# Mutating a minibinder against a Micromonospora C39 family peptidase

A loop phenylalanine was the most distinctive residue of the site on this target, a C39 family peptidase from Micromonospora. Other loops contributed an isoleucine, a tyrosine and a tryptophan. All structures and changes in binding were computed, not measured.

Target sequence: MAAQAGSASTAVPAVAQQADKRSANSVRDYTFQAQPNIYYCGPASTRIALSAKGKIKSQDELADKLGTTFAGTASAFDITRVLNSELGEDVYKTGEIPNDTASEDEVQRLKSDLRKAIDENRIPVVNVIGSATDADGTPRSFPVGHYLTVVGYEDDGNKVKLADPWQPVGDGTYWIAVDELASWAASRGYSA

Starting binder, 64 residues: MTEKEKKEAKAALLKRKLAKTKNQLEAMEVLAEAGISKESELPEELHEFYEKKSKEFIKAYKKI

Predicted structure:
């Protein structure tokens, strides 16, 4: 009698703790399509995100819904609105990093939001501006702003894999530290 | 000048200014100065030119 009670209690808590401590995950079933022009990063990123849920839309259709102009797509709120409308449910939420730097709390919130989204097979879209350095030391710069997606994470979410529609070389992906991504999204935000 | 000639002159000036741009920011500044915020406002004869220019900026990113 005591052995059975101990086994059941031990197994349930251990499984729950392991699920909460996942060190790496990714969304594998998505379709990458590079942006066709310099102002379609929002439509292209939205298309990548919808493809993970089996929904395929053209970048032109998404640009119309997003209100995309030659200045690009205005905000992560527009991304959230269109994603939820296309999915028919309010699963994406907009996170903001309103100041020109990301606080420690904002970095941790981004990390948590990205991990949760990926674990739920949802691809976040991040609005970045200015310069950042990826995990390989490659500089990336979008002085007028850019949208890109997060398709995976490693190291408990401290390192994330981006699928970036601007540079379709290879599979369009590269890794970045999550604190670097948070700084890159400062004054902007994300949809996750 | 006819309306056609005025339209052609404005498009030629805009094309020359866009041709001198080296990146996305400069191109967006030229379009903003011309009051153009979306493709439907760009003279139709410049659509192919601007698409080519836009693709050149994307390709040039690799060389940085």
């Amino acid at each position: 009698m005591a052995a059975q009670a101990g086994s059941a209690s031990t197994a349930v808590p251990a499984v729950a703790q392991q699920a909460d401590k996942r060190s790496a995950n990714s969304v594998r079933d998505y379709t990458f399509q590079a942006q066709p022009n310099i102002y379609y990063c929002g439509p292209a990123s939205t298309r990548i995100a919808l493809s993970a849920k089996g929904k395929i839309k053209s970048q032109d259709e998404l640009a119309d819904k997003l209100g995309t102009t030659f200045a690009g797509t205005a905000s992560a709120f527009d991304i959230t609105r269109v994603l939820n409308s296309e999915l028919g449910e309010d699963v994406y939420k907009t996170g903001e990093i309103p100041n020109d730097t990301a606080s420690e709390d904002e970095v941790q919130r981004l990390k948590s939001d990205l991990r949760k989204a990926i674990d739920e097979n949802r691809i976040p879209v991040v609005n970045v501006i200015g310069s950042a350095t990826d995990a390989d030391g490659t500089p990336r710069s979008f002085p007028v702003g850019h949208y890109l997606t997060v398709v995976g994470y490693e190291d408990d979410g401290n390192k994330v894999k981006l699928a970036d529609p601007w540079q379709p070389v290879g599979d369009g992906t590269y890794w970045i530290a999550v604190d670097e991504l948070a700084s890159w999204a400062a004054s902007r935000g994300y949809s996750a | 000048m006819t309306e056609k000639e005025k339209k052609e002159a404005k498009a030629a000036l805009l094309k020359r200014k866009l041709a001198k741009t080296k990146n996305q920011l400069e191109a967006m500044e030229v379009l903003a100065e011309a009051g153009i915020s979306k493709e439907s406002e760009l003279p139709e004869e410049l659509h192919e030119f601007y698409e080519k220019k836009s693709k050149e900026f994307i390709k040039a990113y690799k060389k940085i």

The binder met the target through helix 2, helix 3 and the loop between them. Each variant was made from the incumbent, the best design so far, and compared with it.

## 1. K38R/E39K

Were the binder to take on K38R/E39K, the predicted result would be a loss of binding. In the binder's loop, K38 had rested against target T69 and E39 against target F70. The mutations kept one positive charge and reversed its neighbour's negative one, but the variant could not be placed reliably, so the cause remained unclear.

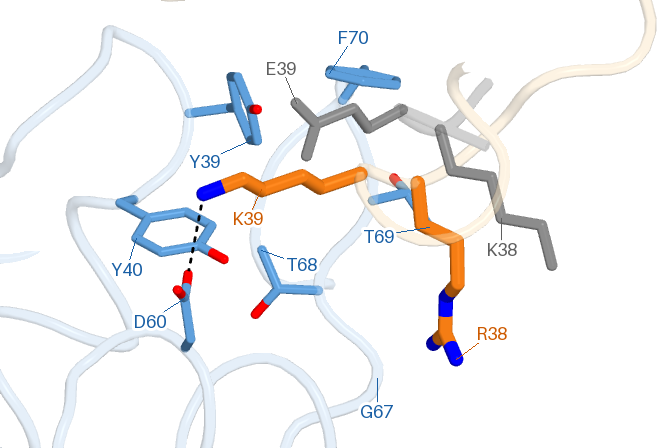
K38R/E39K near target D60, T69 and F70, with old side chains gray, new ones orange and target residues blue. Only one of the repeated predictions is pictured each time, with dashes for its possible hydrogen bonds; the discussion ignores those that don't recur across predictions.

## 2. S37V/Y50I/Y61S

Carrying S37V/Y50I/Y61S, the binder formed a far weaker predicted interaction than the incumbent. Its loop residue S37 had shared a backbone hydrogen bond with target F70. On helix 3, Y50 had contacted target Y39 and F70, and Y61 target W166. No dependable pose emerged, though losing both rings plausibly left these target aromatics less covered.

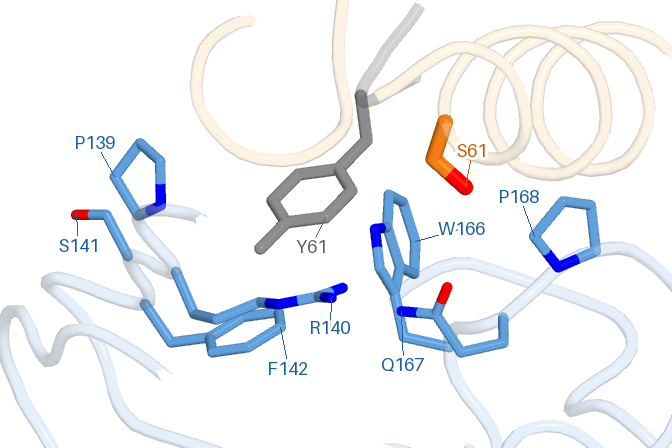
Y61S near target F142 and W166.

## 3. E39D/Y50F/F57W

Following E39D/Y50F/F57W, the binder was expected to bind far less tightly. The mutations shortened the loop acid beside target F70, removed a helix 3 hydroxyl near target Y39 and enlarged the ring against target I38. Each preserved chemical class, hinting that exact shape mattered, but the new contacts were uncertain.

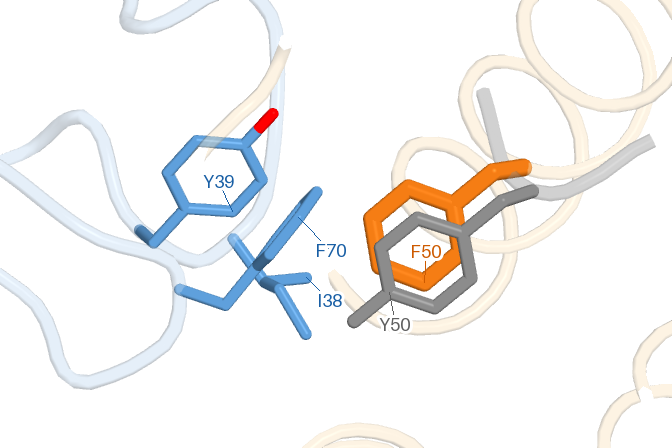
Y50F near target I38, Y39 and F70.

## 4. S54L/F57V/Y61D

The computed result of S54L/F57V/Y61D was a large loss of binding. On binder helix 3, S54 had hydrogen-bonded to the backbone of target I38, F57 had leaned on that residue, and Y61 on target W166. Leucine lacks the hydroxyl, and valine and aspartate offer less nonpolar surface than rings. Without a trustworthy pose, these possible causes stayed unresolved.

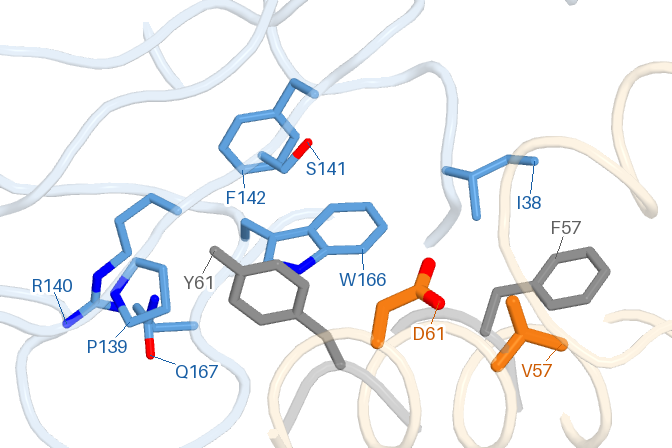
F57V/Y61D near target I38, F142 and W166.

## 5. L25I/S37P/I58E

With L25I/S37P/I58E, the modelled interaction was much weaker than the incumbent's, and its geometry was doubtful. Binder L25, on helix 2, had contacted target V144, and I58, on helix 3, target N37, I38 and W166. Glutamate may have suited that largely nonpolar patch poorly, while proline may have distorted the loop's backbone bond to target F70.

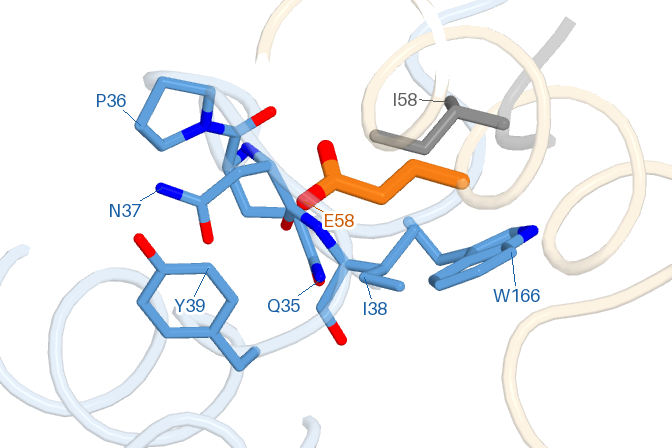
I58E, laid onto the incumbent's pose, near target N37, I38 and W166.

## 6. E39A/S54L

After E39A/S54L, the binder was predicted to hold the target much less tightly. Alanine trimmed the loop side chain that had met target F70, and leucine again replaced the small serine beside target N37 and I38. Both variants containing S54L had fared badly, consistent with crowding, although neither isolated it or gave a reliable structure.

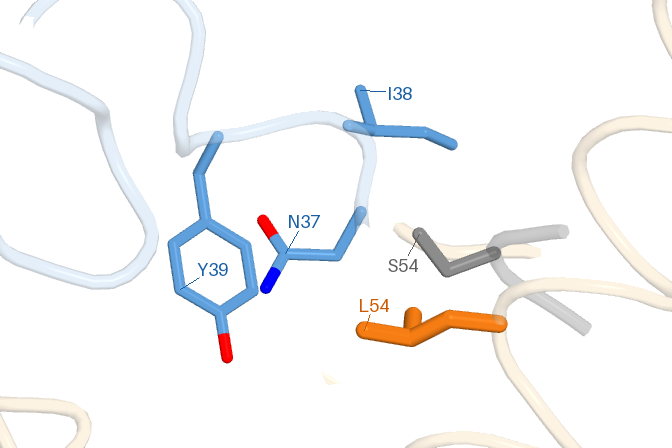
S54L near target N37, I38 and Y39.

## 7. Y61E/K62R

Taking on Y61E/K62R brought a large predicted loss of binding. Near the end of binder helix 3, Y61 had lain against target W166, whereas K62 had only grazed target Q167. The new arrangement was uncertain, but removal of the ring seemed the likelier cause, as variants with serine or aspartate there had also fallen sharply.

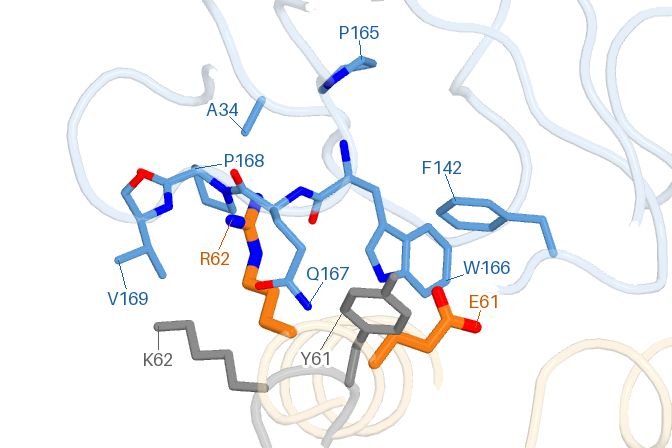
Y61E/K62R, laid onto the incumbent's pose, near target W166, Q167 and P168.

## 8. L31F/E39D

Bearing L31F/E39D, the binder made a far weaker computed interaction than the incumbent, still the starting design. Binder L31, on helix 2, and E39, in the loop, had both contacted target F70. A bulkier neighbour or a shorter acid could have spoiled the fit around that ring, but no credible pose was available to show it.

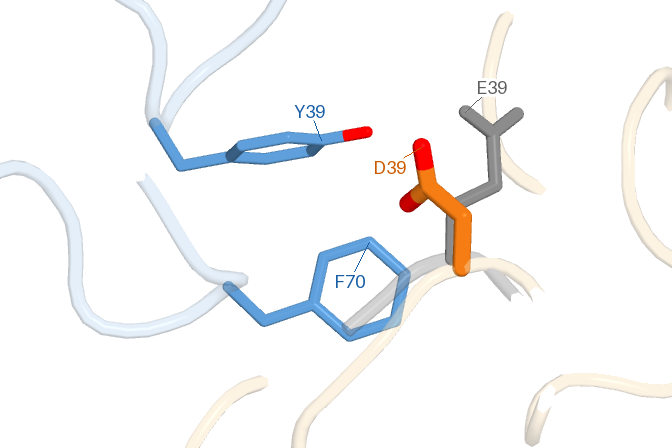
E39D, laid onto the incumbent's pose, near target Y39 and F70.

## 9. Q24H/K62R

Following Q24H/K62R, the binder was predicted to bind more tightly, and it became the incumbent. On helix 2, Q24 had hydrogen-bonded to the backbone of target I38. In a shifted pose, H24 bonded instead to the backbone of target F70 and nestled against I38, Y39 and F70. Binder R62 reached the backbones of target Q35 and W166 and lay against W166 and P168.

Both new side chains combine a flat surface with hydrogen-bonding groups, which probably suited loops offering rings and accessible backbone. Elsewhere, binder L25 and M28 left target V144, M28 gained target F70 as I36 drew away from it, and binder E39 approached the like charge of target D60.

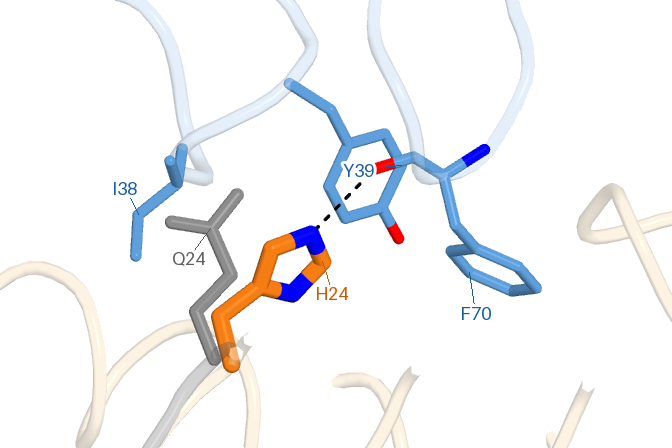
Q24H near target I38, Y39 and F70, with the old binder laid onto the new pose.

## 10. H24F/E39W/R62I

Were the binder to adopt H24F/E39W/R62I, the expected result would be a large loss of binding. Binder H24 and R62 had bonded to target backbone, and E39 to target Y39. The hydrophobic replacements could not reproduce those bonds, a plausible explanation, although the variant's position on the target was unresolved.

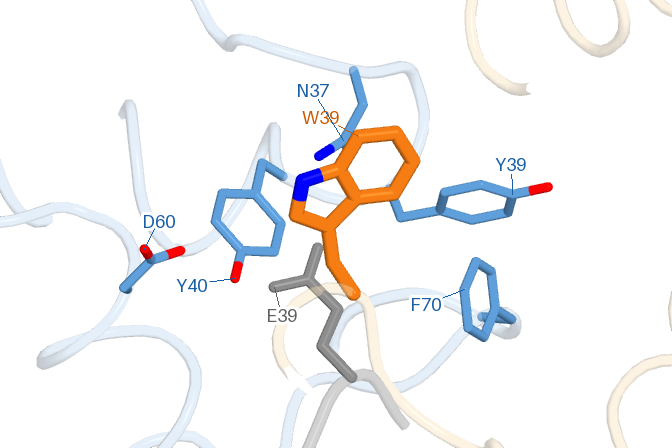
E39W near target Y39, D60 and F70.

## 11. K38R/S54A

Carrying K38R/S54A, the binder formed a stronger predicted interaction than the incumbent and replaced it. Its loop residue K38 had brushed target T68, T69 and F70, and R38 extended this to G67. On helix 3, S54 had already lost its hydrogen bond and only skimmed target N37 and Y39; A54 also skimmed P36. Binder L42 gained contact with target F70. These small changes did not clearly explain the gain, though alanine's preference for helices may have helped.

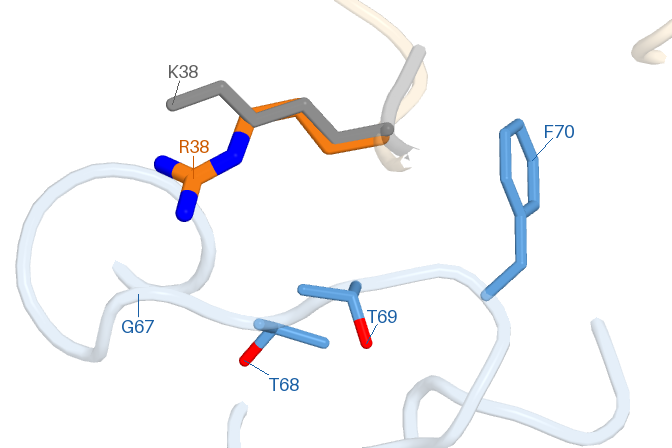
K38R near target G67, T68, T69 and F70.

## 12. I36L/E39K/I58L

After I36L/E39K/I58L, the binder was expected to bind more tightly, and all three mutations were carried forward. Binder E39 had hydrogen-bonded to target Y39 and Y40 but sat near the negative D60. K39 gave up those bonds for a salt bridge with D60. Binder L36 still grazed target F70, and L58 kept the contacts with target Q35 through I38 and W166.

Binder S40 and Y50 gained hydrogen bonds to target D64 and Y39, respectively, while L42 lost target F70 and R62 its bond to target Q35. Turning repulsion into attraction was a plausible, though not isolated, cause of the gain. K38R/E39K had scored below the starting design, so any benefit from lysine apparently depended on the surrounding sequence or pose.

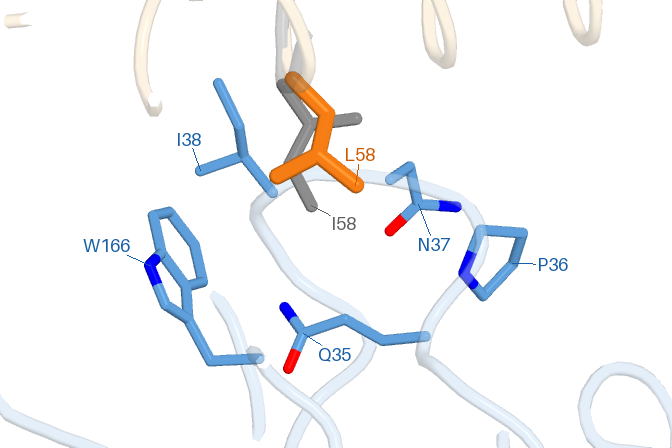
I58L near target Q35, P36, N37, I38 and W166.

## 13. H24M/K39S

The modelled result of H24M/K39S was a large loss of binding. On helix 2, methionine could not replace histidine's bond to the backbone of target F70, and in the loop, serine had no charge to pair with target D60. Either loss could have mattered, but the complex was too uncertain to interpret.

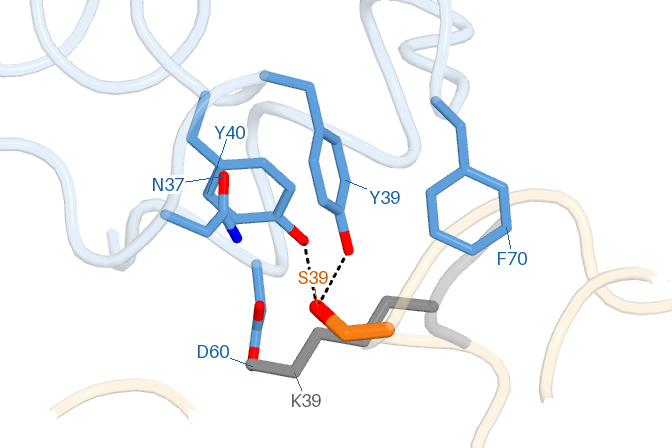
K39S near target Y39, Y40 and D60.

## 14. R38K/R62K

With R38K/R62K, the computed interaction was weaker than the incumbent's. Binder R38 had by now settled against target G67, whereas K38 made only glancing contacts. On helix 3, K62 retained the bond and contact with target W166 but lost P168. Binder H24 also lost target I38, and L58 target Q35. Since charge was unchanged, arginine's reach or flat end group probably mattered at one or both positions.

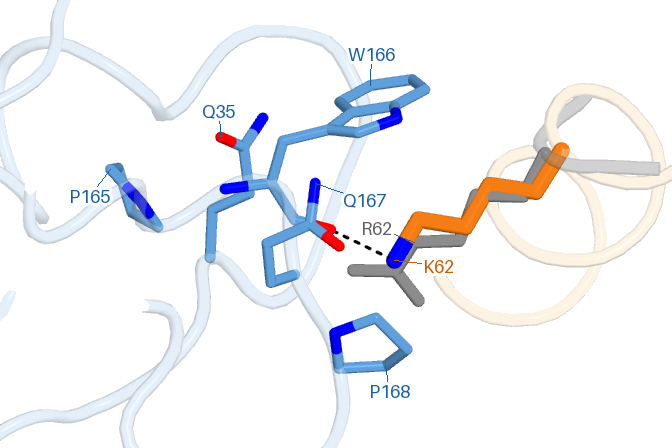
R62K near target Q35, W166 and P168.

## 15. L31Y/R62I

Following L31Y/R62I, the binder was predicted to bind far less tightly. On helix 2, Y31 met target F70 as leucine had. Binder I62 still touched target W166 but lost the backbone bond and the contact with P168. Binder L42 regained target F70, while L58 lost target Q35. The contacts pointed toward position 62, without excluding a cost from tyrosine.

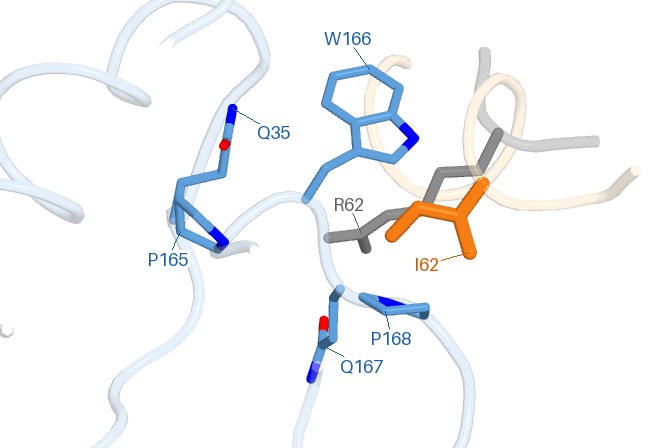
R62I near target Q35, W166 and P168.

## 16. L36D/K39I

Adopting L36D/K39I led to a large predicted loss of binding. In the binder's loop, an acid replaced the leucine lightly touching target F70, and isoleucine removed the partner of target D60. A more negative loop probably suited target D60 and D64 poorly, although no reliable pose supported that inference.

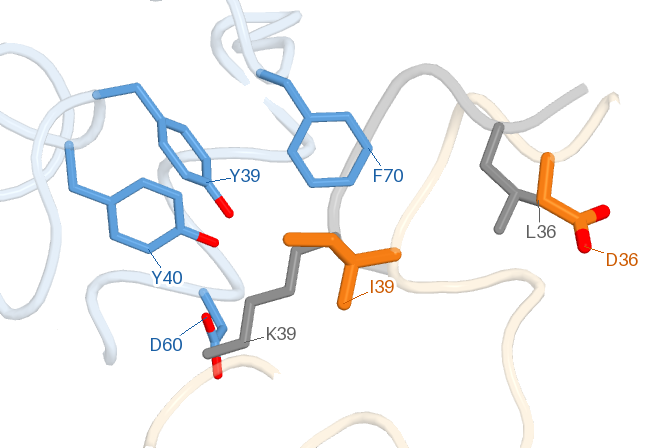
L36D/K39I, laid onto the incumbent's pose, near target D60 and F70.

## 17. L31Y/S37W

Carrying L31Y/S37W, the binder formed a weaker modelled interaction than the incumbent. Binder Y31 kept contact with target F70, and W37 preserved the loop's bond to it, which used only backbone atoms. Binder L42 gained target F70 and H24 lost target I38, leaving no clear explanation. The drop was smaller than with L31Y/R62I, consistent with a cost from R62I in that variant.

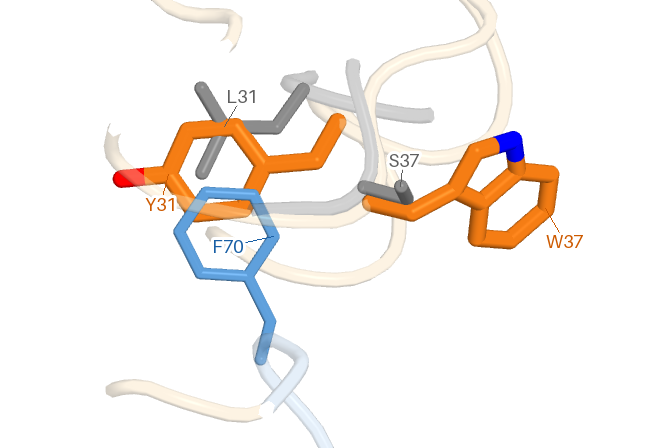
L31Y/S37W near target F70.

## 18. L31A/L58S

After L31A/L58S, the binder was expected to hold the target far less tightly. L31, on helix 2, had lain against target F70, and L58, on helix 3, against target Q35 through I38 and W166. The variant could not be positioned with confidence, but the smaller side chains probably left one or both surfaces poorly filled.

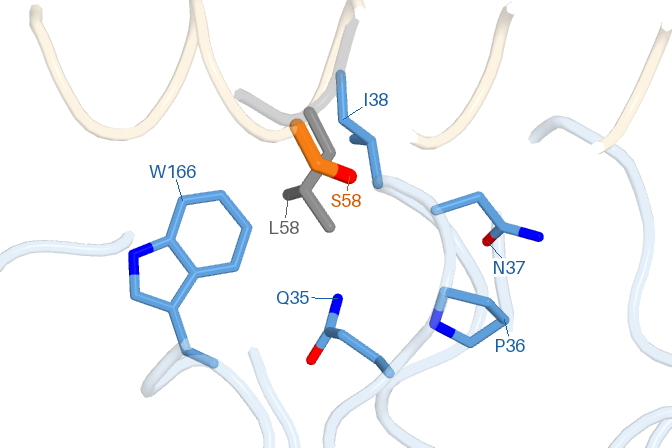
L58S, laid onto the incumbent's pose, near target P36, I38 and W166.

## The best design and what the predictions favored

Variant 12 was the best overall, carrying Q24H/I36L/K38R/E39K/S54A/I58L/K62R. Its predicted binding was far better than the starting design's, and its interface was modelled with confidence, although binder E51 lay near the like charge of target D60.

Final sequence: MTEKEKKEAKAALLKRKLAKTKNHLEAMEVLAEAGLSRKSELPEELHEFYEKKAKEFLKAYRKI

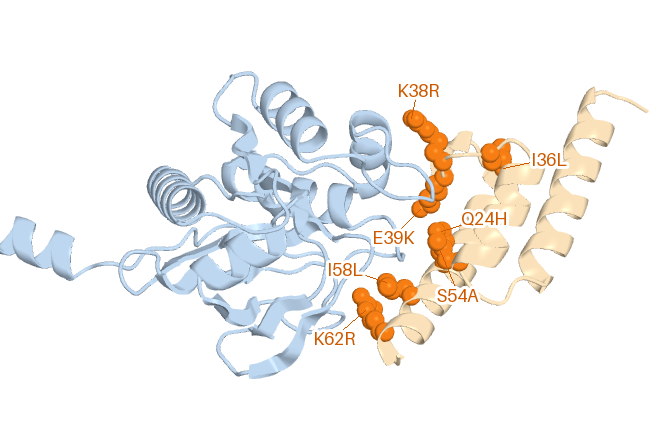
The final complex, with the target pale blue, the binder pale orange and side chains that differ from the start shown as orange spheres.

No mutation was tested alone, so preferences at individual positions remained inferences. Around target F70, the predictions favored a hydrogen-bonding ring at binder position 24, aliphatic side chains at 28 and 31, a backbone bond from 37, and tyrosine at 50, which also bonded to target Y39. Toward target I38 and W166, they favored leucine at binder position 58, an aromatic ring at 61 and arginine at 62, with a small residue nearby at 54. In the binder's loop, they favored arginine at 38 against target G67, lysine at 39 opposite target D60 and serine at 40 bonded to target D64, at least in the final pose.

The predictions disfavored variants that exchanged the polar groups at binder positions 24, 39 or 62 for hydrophobic ones, put small polar or acidic residues at 58 or 61, or added bulk at 31 or 54.